# Designing a minibinder against a putative pyrophosphatase

The target is a putative manganese-dependent inorganic pyrophosphatase from Planctomycetaceae, possibly just one domain of it. The binding site is mostly helical, with nonpolar patches flanked by charged side chains and loops.

Target sequence: MGLKEQLQTTTVNKLNLRPATTIHKSATVREAVVKMRAAKLGCVIVVDDDDKAAGMFTEGMLRSAINESISVLDDSVEHQMVERLPWVLPTDGVGMVLEAMEEHNIRFIAVLDEDRHVVGITGQKSMMEFVAEMFPHEVMTQDATGVDLSTRKEGA

The binder has 65 residues, forming two helices joined by a loop.

Starting binder: QKLKILIRLFYDLLKIYEKLEDIKDDIYESDDESSDDIMEKIDKGYKIIFKFFVKVLKMLMKIQQ

Predicted complex (target, then binder):
Amino acid sequence: MGLKEQLQTTTVNKLNLRPATTIHKSATVREAVVKMRAAKLGCVIVVDDDDKAAGMFTEGMLRSAINESISVLDDSVEHQMVERLPWVLPTDGVGMVLEAMEEHNIRFIAVLDEDRHVVGITGQKSMMEFVAEMFPHEVMTQDATGVDLSTRKEGA
Amino acid sequence: QKLKILIRLFYDLLKIYEKLEDIKDDIYESDDESSDDIMEKIDKGYKIIFKFFVKVLKMLMKIQQ
Repeated sequence: MGLKEQLQTTTVNKLNLRPATTIHKSATVREAVVKMRAAKLGCVIVVDDDDKAAGMFTEGMLRSAINESISVLDDSVEHQMVERLPWVLPTDGVGMVLEAMEEHNIRFIAVLDEDRHVVGITGQKSMMEFVAEMFPHEVMTQDATGVDLSTRKEGA
Repeated sequence: QKLKILIRLFYDLLKIYEKLEDIKDDIYESDDESSDDIMEKIDKGYKIIFKFFVKVLKMLMKIQQ
């Protein structure tokens, strides 16, 4: 099966999805920063009173907003978020993720169900990991001088 | 032979992406609060790596077709 066919037929639920970090739309940007740093994920999904996704806020957006005004930290995340967040269903093809990230130059895409409840987060890393898993380990071992990096990382 | 070179390049791009994440995690664990400029450069690095990853992926798809 070719690479193009796998991208078209593999569904998003087959990716290593990140658990989504969520925050209520009335929370402050400061609270969103705390959550992003605790999760070590540069993205938080903003939800409304019904726990439906209303937007997305990212570290990149934070840095841009702070460069304009430090007072943004005390603003509500609802005022700083992007409302038309990029999202896919778990049953959507992985190719949709790739196209969205390339076309919109984004790192993160929300995975939502049909009721717009948050299932998870995918993005650039999960896509790269997915493609890497398609190739046999024999290719990696043929570069054994580079593969000794695990020994170098240990500092032994 | 061209296929093996592209696959190797793809793995190298993933390793570089993971290294950027390691650096970001180290910055978060340090008390260096003046590191916002470095974090912005890391974010630009992610985008550059991913753009190159997409180019390699498209070349691989053409070879397999």

All structures and binding effects here are predicted, not measured. Each round tests one swap in the working design, the best binder so far, and only predicted improvements carry forward. Swapped residues belong to the binder, and the residues they contact belong to the target.

Round 1. Phe50, in the binder's second helix, rests against the target's Leu98, Met101 and Gln124. Does Phe50Thr reduce affinity? Prediction: yes, it does, so Phe50 stays. Threonine forms a hydrogen bond to Gln124 but loses Leu98 and Met101. A small polar side chain probably cannot replace the ring's coverage of this nonpolar patch.

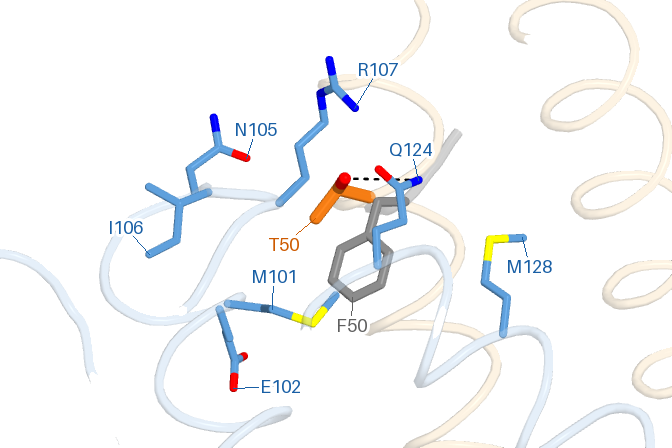
Phe50Thr near the target's Met101, Gln124 and Met128, with the old side chain gray, the new one orange and target residues blue. These views use one predicted model apiece and draw its polar contacts as dashes; the text follows the consensus of the predictions, so the two can differ.

Round 2. Tyr11, in the first helix, hydrogen-bonds to the backbone of the target's Ala132 and Phe135 and lies against Ala132 and Met140. How would Tyr11His change the interaction? Prediction: it would strengthen it, and His11 joins the working design. Histidine keeps both the contact with Ala132 and the bond to its backbone, but gives up the rest. The smaller ring may fit more comfortably, though the contacts alone do not explain the gain.

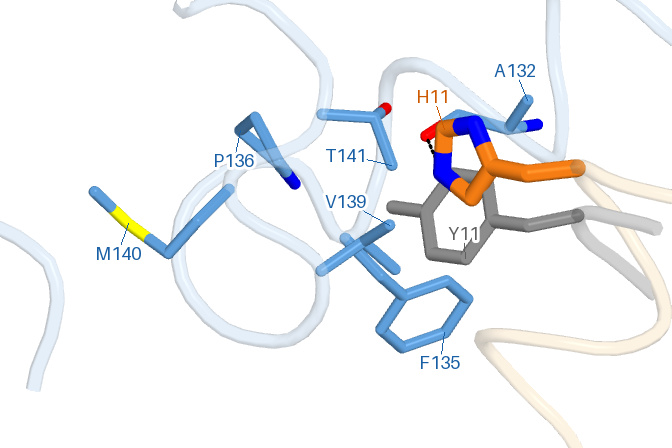
Tyr11His near the target's Ala132, Phe135 and Met140.

Round 3. The new His11 is hydrogen-bonded to the backbone of Ala132. His11Val: keep or toss? Prediction: toss, as binding worsens. Valine touches Val139 and Gln142 instead, and the binder's Tyr17 loses its hydrogen bonds to Arg107 and Gln124. Unlike tyrosine and histidine, valine has no side-chain group that can bond to the target's backbone, which may account for the loss.

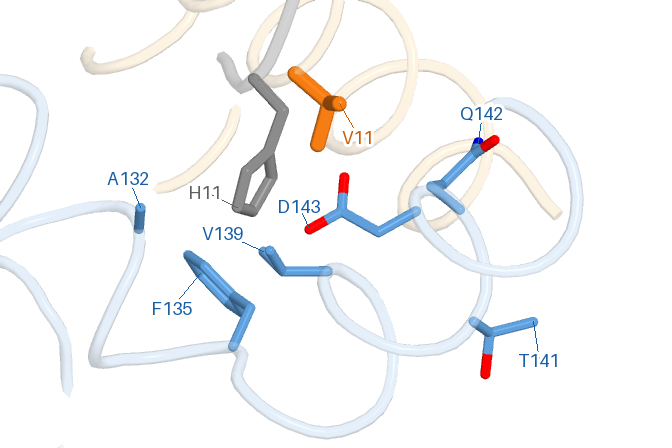
His11Val near the target's Ala132, Val139 and Gln142.

Round 4. Lys15, in the first helix, has no lasting contact with the target. Does Lys15Arg reduce affinity? Prediction: no, it stays about the same, and Lys15 remains. Arginine finds no steady partner either, so one positive side chain seems as good as the other.

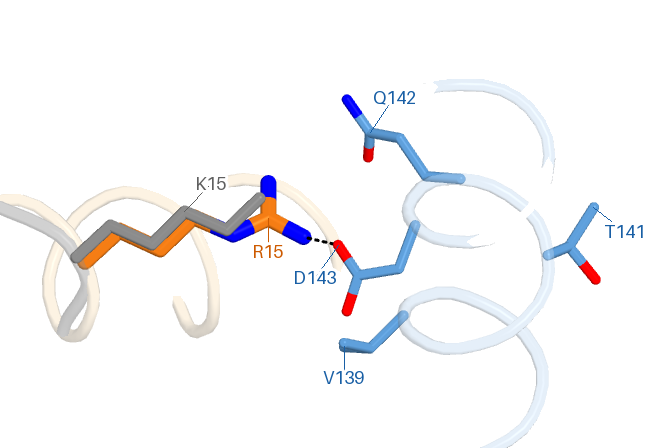
Lys15Arg near the target's Val139, Gln142 and Asp143.

Round 5. In the working design, Phe50 reaches Leu98, Met101, Gln124, Met127 and Met128. How would Phe50Glu change the interaction? Prediction: it would weaken it, so the swap is dropped. Glutamate holds on to Met101 alone. As with threonine, the likely cost is lost nonpolar contact, and placing a charge in such surroundings may add to it.

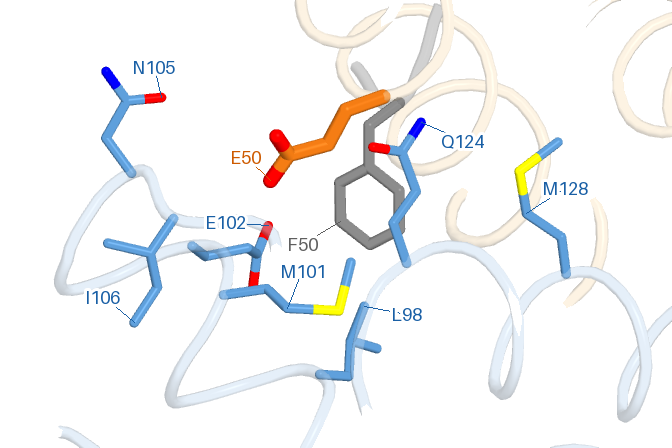
Phe50Glu near the target's Leu98, Met101, Gln124 and Met128.

Round 6. Asp31, in the binder's loop, forms a salt bridge with the target's Arg37. Asp31Pro: keep or toss? Prediction: either, since binding hardly changes, so Asp31 stays. Proline makes no steady contact. The bridge probably adds little, as is common for charge pairs exposed to water.

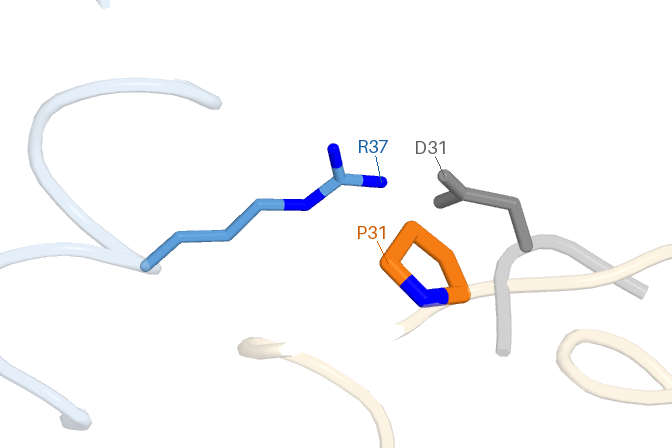
Asp31Pro near the target's Arg37.

Round 7. Leu14, in the first helix, sits against Met128 and Glu129. Does Leu14Ile reduce affinity? Prediction: yes, and Leu14 is retained. Isoleucine keeps Met128 but trades Glu129 for Ala132, while the binder's Tyr17 loses its hydrogen bonds to Arg107 and Gln124. Isoleucine is the same size as leucine but branches closer to the backbone, which may disturb how this helix settles on the target.

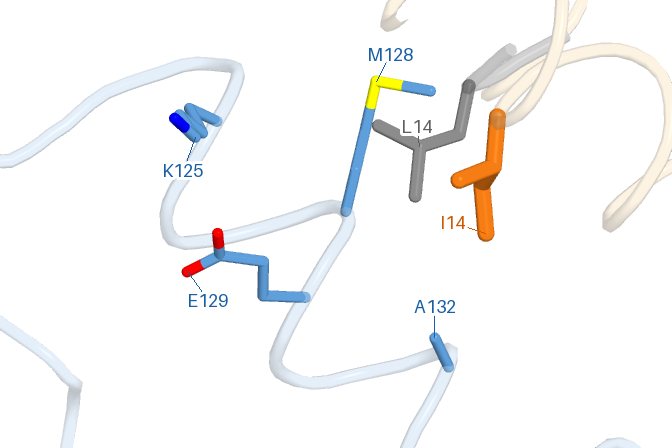
Leu14Ile near the target's Met128, Glu129 and Ala132.

Round 8. Asp36, in the second helix, has no steady partner on the target. How would Asp36Ser change the interaction? Prediction: it likely wouldn't, and the swap is set aside. Serine only grazes Arg63 and Asn67, apparently too lightly to matter.

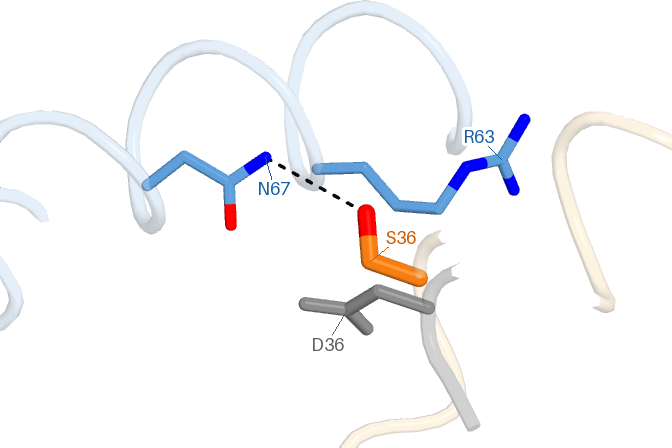
Asp36Ser near the target's Arg63 and Asn67.

Round 9. Lys24, in the first helix, forms a salt bridge with Glu59 but also lies near the positive Arg107. Lys24Tyr: keep or toss? Prediction: either, with binding about the same, so Lys24 stays. Tyrosine leans on Glu59 and Arg63 and hydrogen-bonds to both. These contacts, and the relief of like charges, may simply offset the lost bridge.

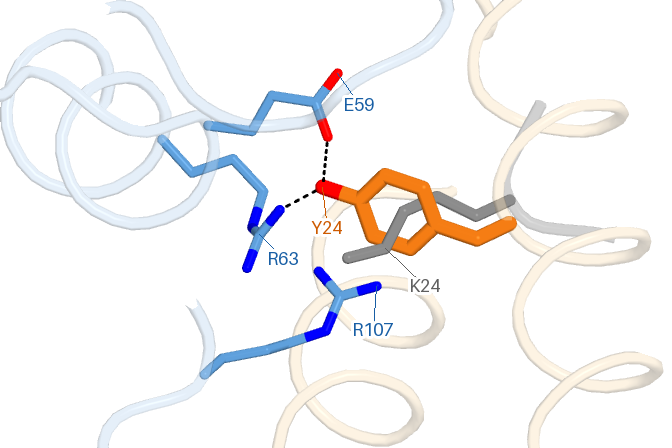
Lys24Tyr near the target's Glu59, Arg63 and Arg107.

Round 10. Back in the loop, Asp31 pairs with Arg37. Does Asp31Glu reduce affinity? Prediction: no, it is essentially unchanged, and Asp31 remains. The longer glutamate keeps the charge but does not hold the salt bridge. Like proline, it suggests that this pairing is dispensable.

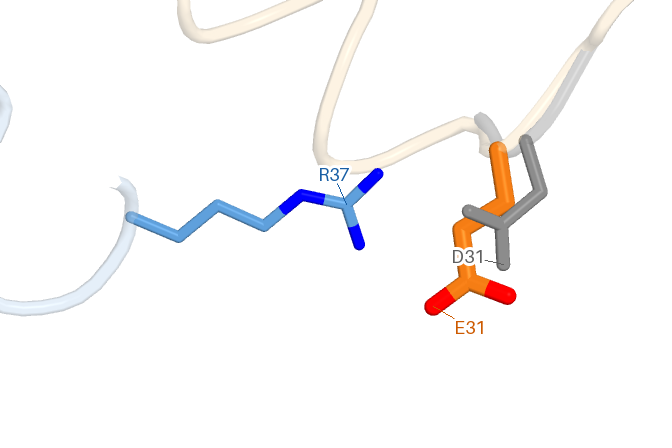
Asp31Glu near the target's Arg37.

Round 11. Phe53, in the second helix, lies on the target's Met127, Met128 and Val131. How would Phe53Trp change the interaction? Prediction: it would strengthen it greatly, and Trp53 enters the working design. Tryptophan meets the same residues, so its larger ring probably fills the space between them more completely, helped by methionine's flexibility. Nearby, the binder's Ile49 gains contact with Met128, Phe50 shifts from Met128 toward Glu102, and Tyr46 gains a backbone hydrogen bond with Gln124.

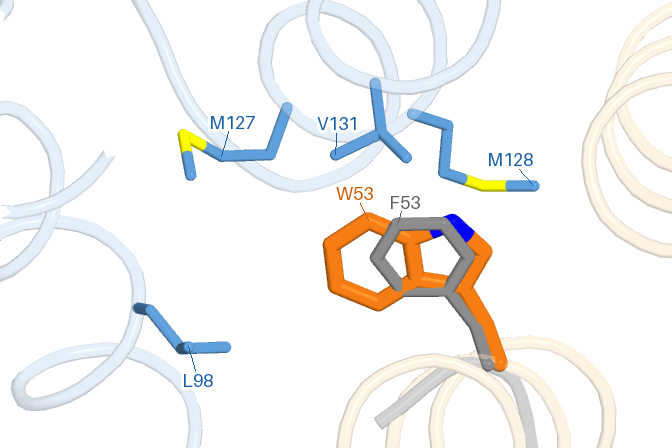
Phe53Trp near the target's Leu98, Met127, Met128 and Val131.

Round 12. Asp36 now just brushes Arg63 and Asn67. Asp36Leu: keep or toss? Prediction: either, as binding is much the same, so Asp36 stays. Leucine adds only a faint touch on Ile66. With serine also neutral, this position seems too peripheral for its chemistry to count.

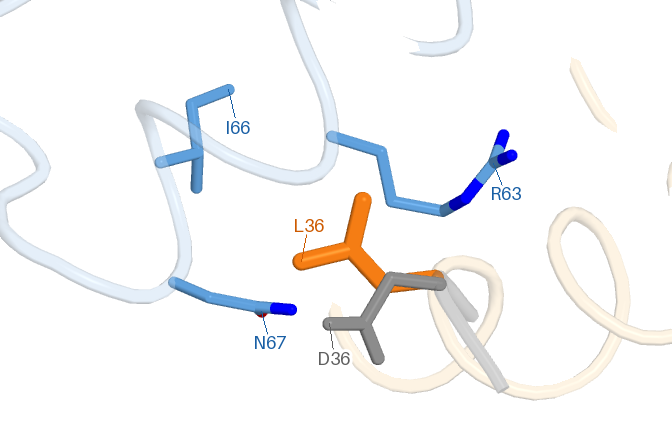
Asp36Leu near the target's Arg63, Ile66 and Asn67.

Round 13. Asp43, in the second helix, forms a salt bridge with Arg63 while sitting near the negative Glu59. Does Asp43Asn reduce affinity? Prediction: no, it holds roughly steady, and the swap is not adopted. Asparagine only skims Glu59, Gly60 and Arg63. Removing the charge removes both an attraction and a repulsion, which may cancel.

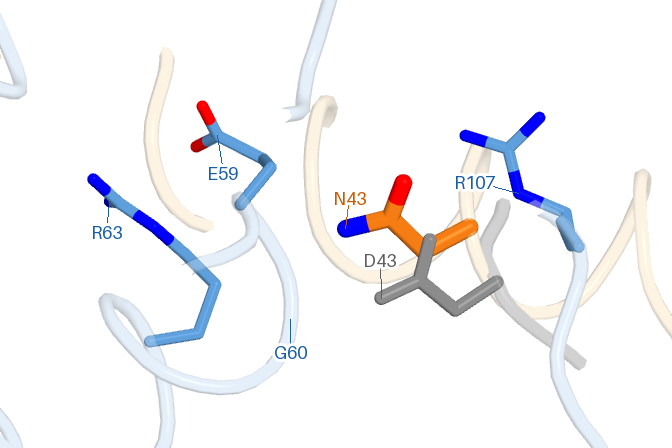
Asp43Asn near the target's Glu59, Gly60 and Arg63.

Round 14. Ser30, at the end of the first helix, makes no regular contact with the target. How would Ser30Lys change the interaction? Prediction: it likely wouldn't, so Ser30 stays. Lysine makes none either, presumably because the target is out of reach.

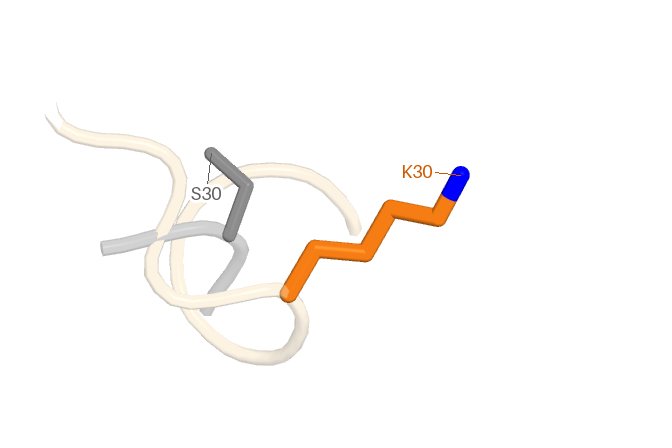
Ser30Lys, with no target residue close enough to draw.

Round 15. Leu60, late in the second helix, touches the target's Leu3 and Phe135. Leu60Ile: keep or toss? Prediction: either, since binding is about equal, and Leu60 remains. Isoleucine keeps Leu3 and loses Phe135, which the binder's Phe10 picks up. That compensation may be why this position tolerates a swap that position 14 does not.

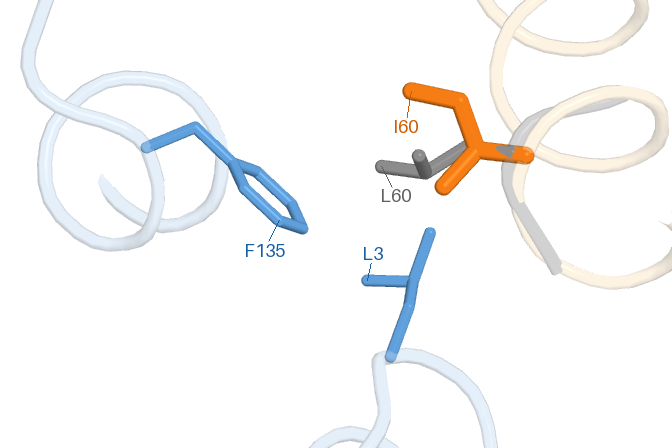
Leu60Ile near the target's Leu3 and Phe135.

Round 16. Asp25, in the first helix, rests against Lys40. Does Asp25Lys reduce affinity? Prediction: no, it changes little, and Asp25 stays. The new lysine still touches Lys40, which also forms a salt bridge with the binder's Glu29. That neighboring acid may cushion the charge reversal.

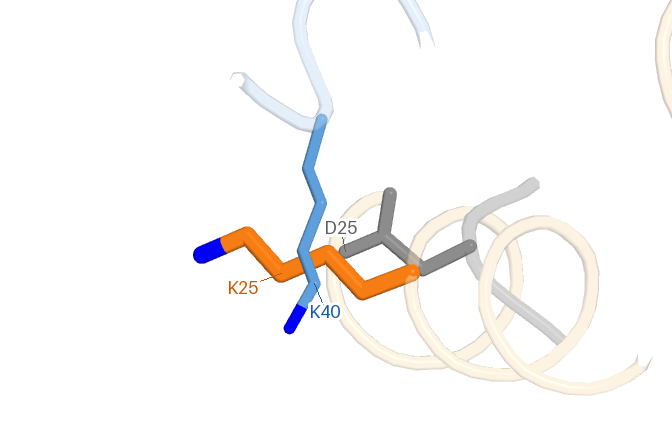
Asp25Lys near the target's Lys40.

Round 17. Glu21, in the first helix, lies along Lys125 and forms a salt bridge with it. How would Glu21Lys change the interaction? Prediction: it likely wouldn't, and Glu21 remains. Lysine still lies along Lys125, but loses the bridge and approaches the positive Arg18. The side-by-side contact may matter more than charge, or a new bridge from the binder's Glu29 to Lys40 may compensate.

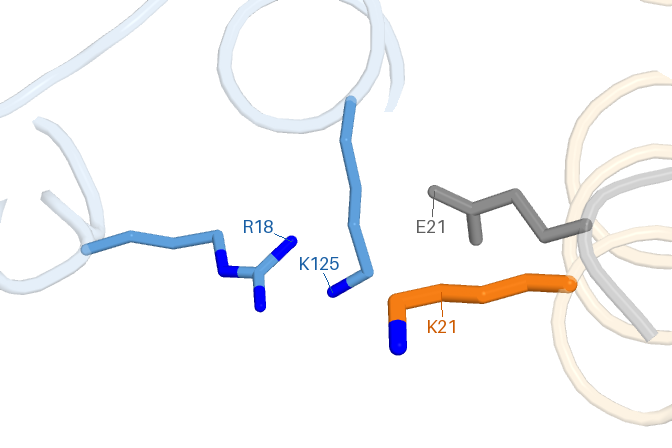
Glu21Lys near the target's Arg18 and Lys125.

Round 18. Glu21 is still paired with Lys125. Glu21Gln: keep or toss? Prediction: either, with no clear effect on binding, so Glu21 stays. Glutamine keeps the contact and replaces the salt bridge with a hydrogen bond, and the Glu29 bridge to Lys40 appears again. Long side chains seem to serve here whether negative, positive or neutral.

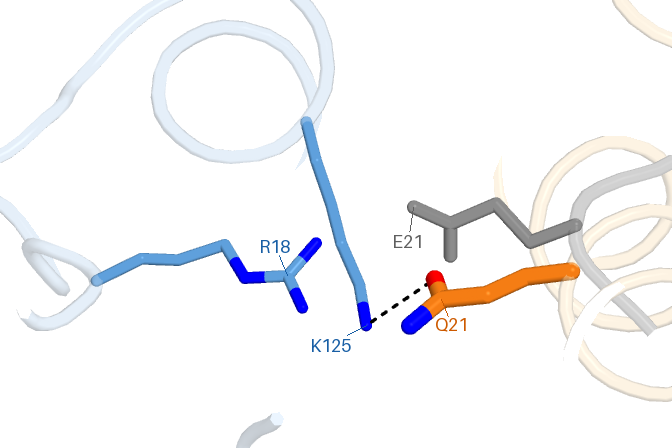
Glu21Gln near the target's Arg18 and Lys125.

Round 19. Tyr46, in the second helix, lies against Arg107 and has a backbone hydrogen bond with Gln124. Does Tyr46Trp reduce affinity? Prediction: no, it is about the same, and Tyr46 is retained. Tryptophan preserves both interactions. Either ring can lie against an arginine, and the extra bulk apparently finds nothing more to fill.

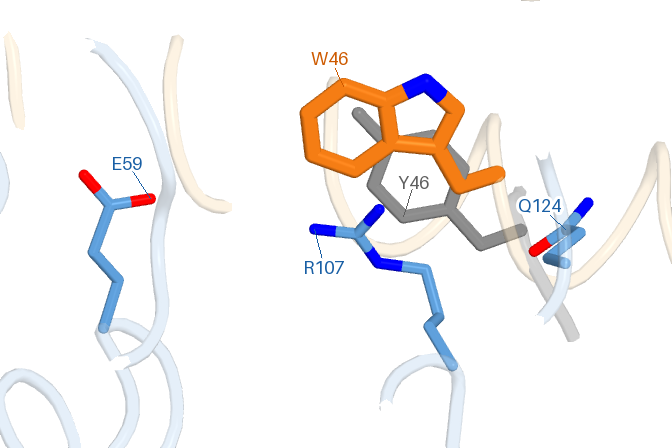
Tyr46Trp near the target's Glu59, Arg107 and Gln124.

The best design overall carries Tyr11His + Phe53Trp. It is predicted to bind far better than the starting binder, and its interface is modelled with confidence.

Final binder: QKLKILIRLFHDLLKIYEKLEDIKDDIYESDDESSDDIMEKIDKGYKIIFKFWVKVLKMLMKIQQ

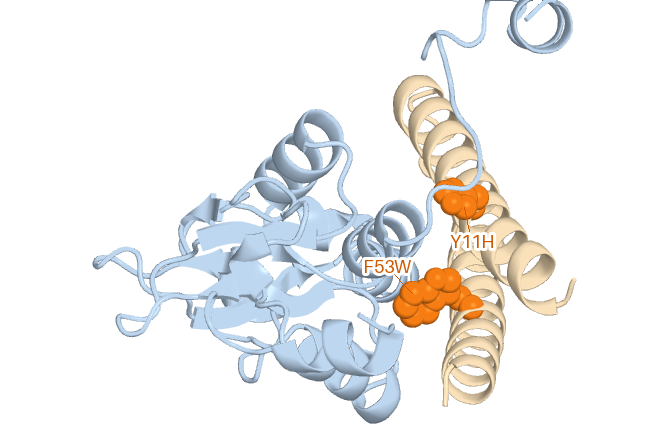
The final complex, with the target pale blue, the binder pale orange and the side chains from Tyr11His + Phe53Trp as orange spheres.

What does this target want from a binder? The predictions favor large, well-fitted nonpolar side chains over its Leu98, Met101, Met127, Met128 and Val131. On the binder, that means tryptophan at 53, which gives the largest predicted gain, phenylalanine at 50, and leucine at 14 beside Met128. At 11 they favor histidine, a compact ring that in the final model hydrogen-bonds to the target's backbone at Ala132, Phe135 and His137. The binder's Phe10, Tyr17, Leu57 and Met61 also line the modelled interface, but their importance is untested.

The predictions allow tyrosine or tryptophan at 46 and leucine or isoleucine at 60. They are largely indifferent to the single swaps tried at 15, 21, 24, 25, 30, 31, 36 and 43, even those that break salt bridges. They argue against small polar or acidic residues at 50, valine at 11 and isoleucine at 14.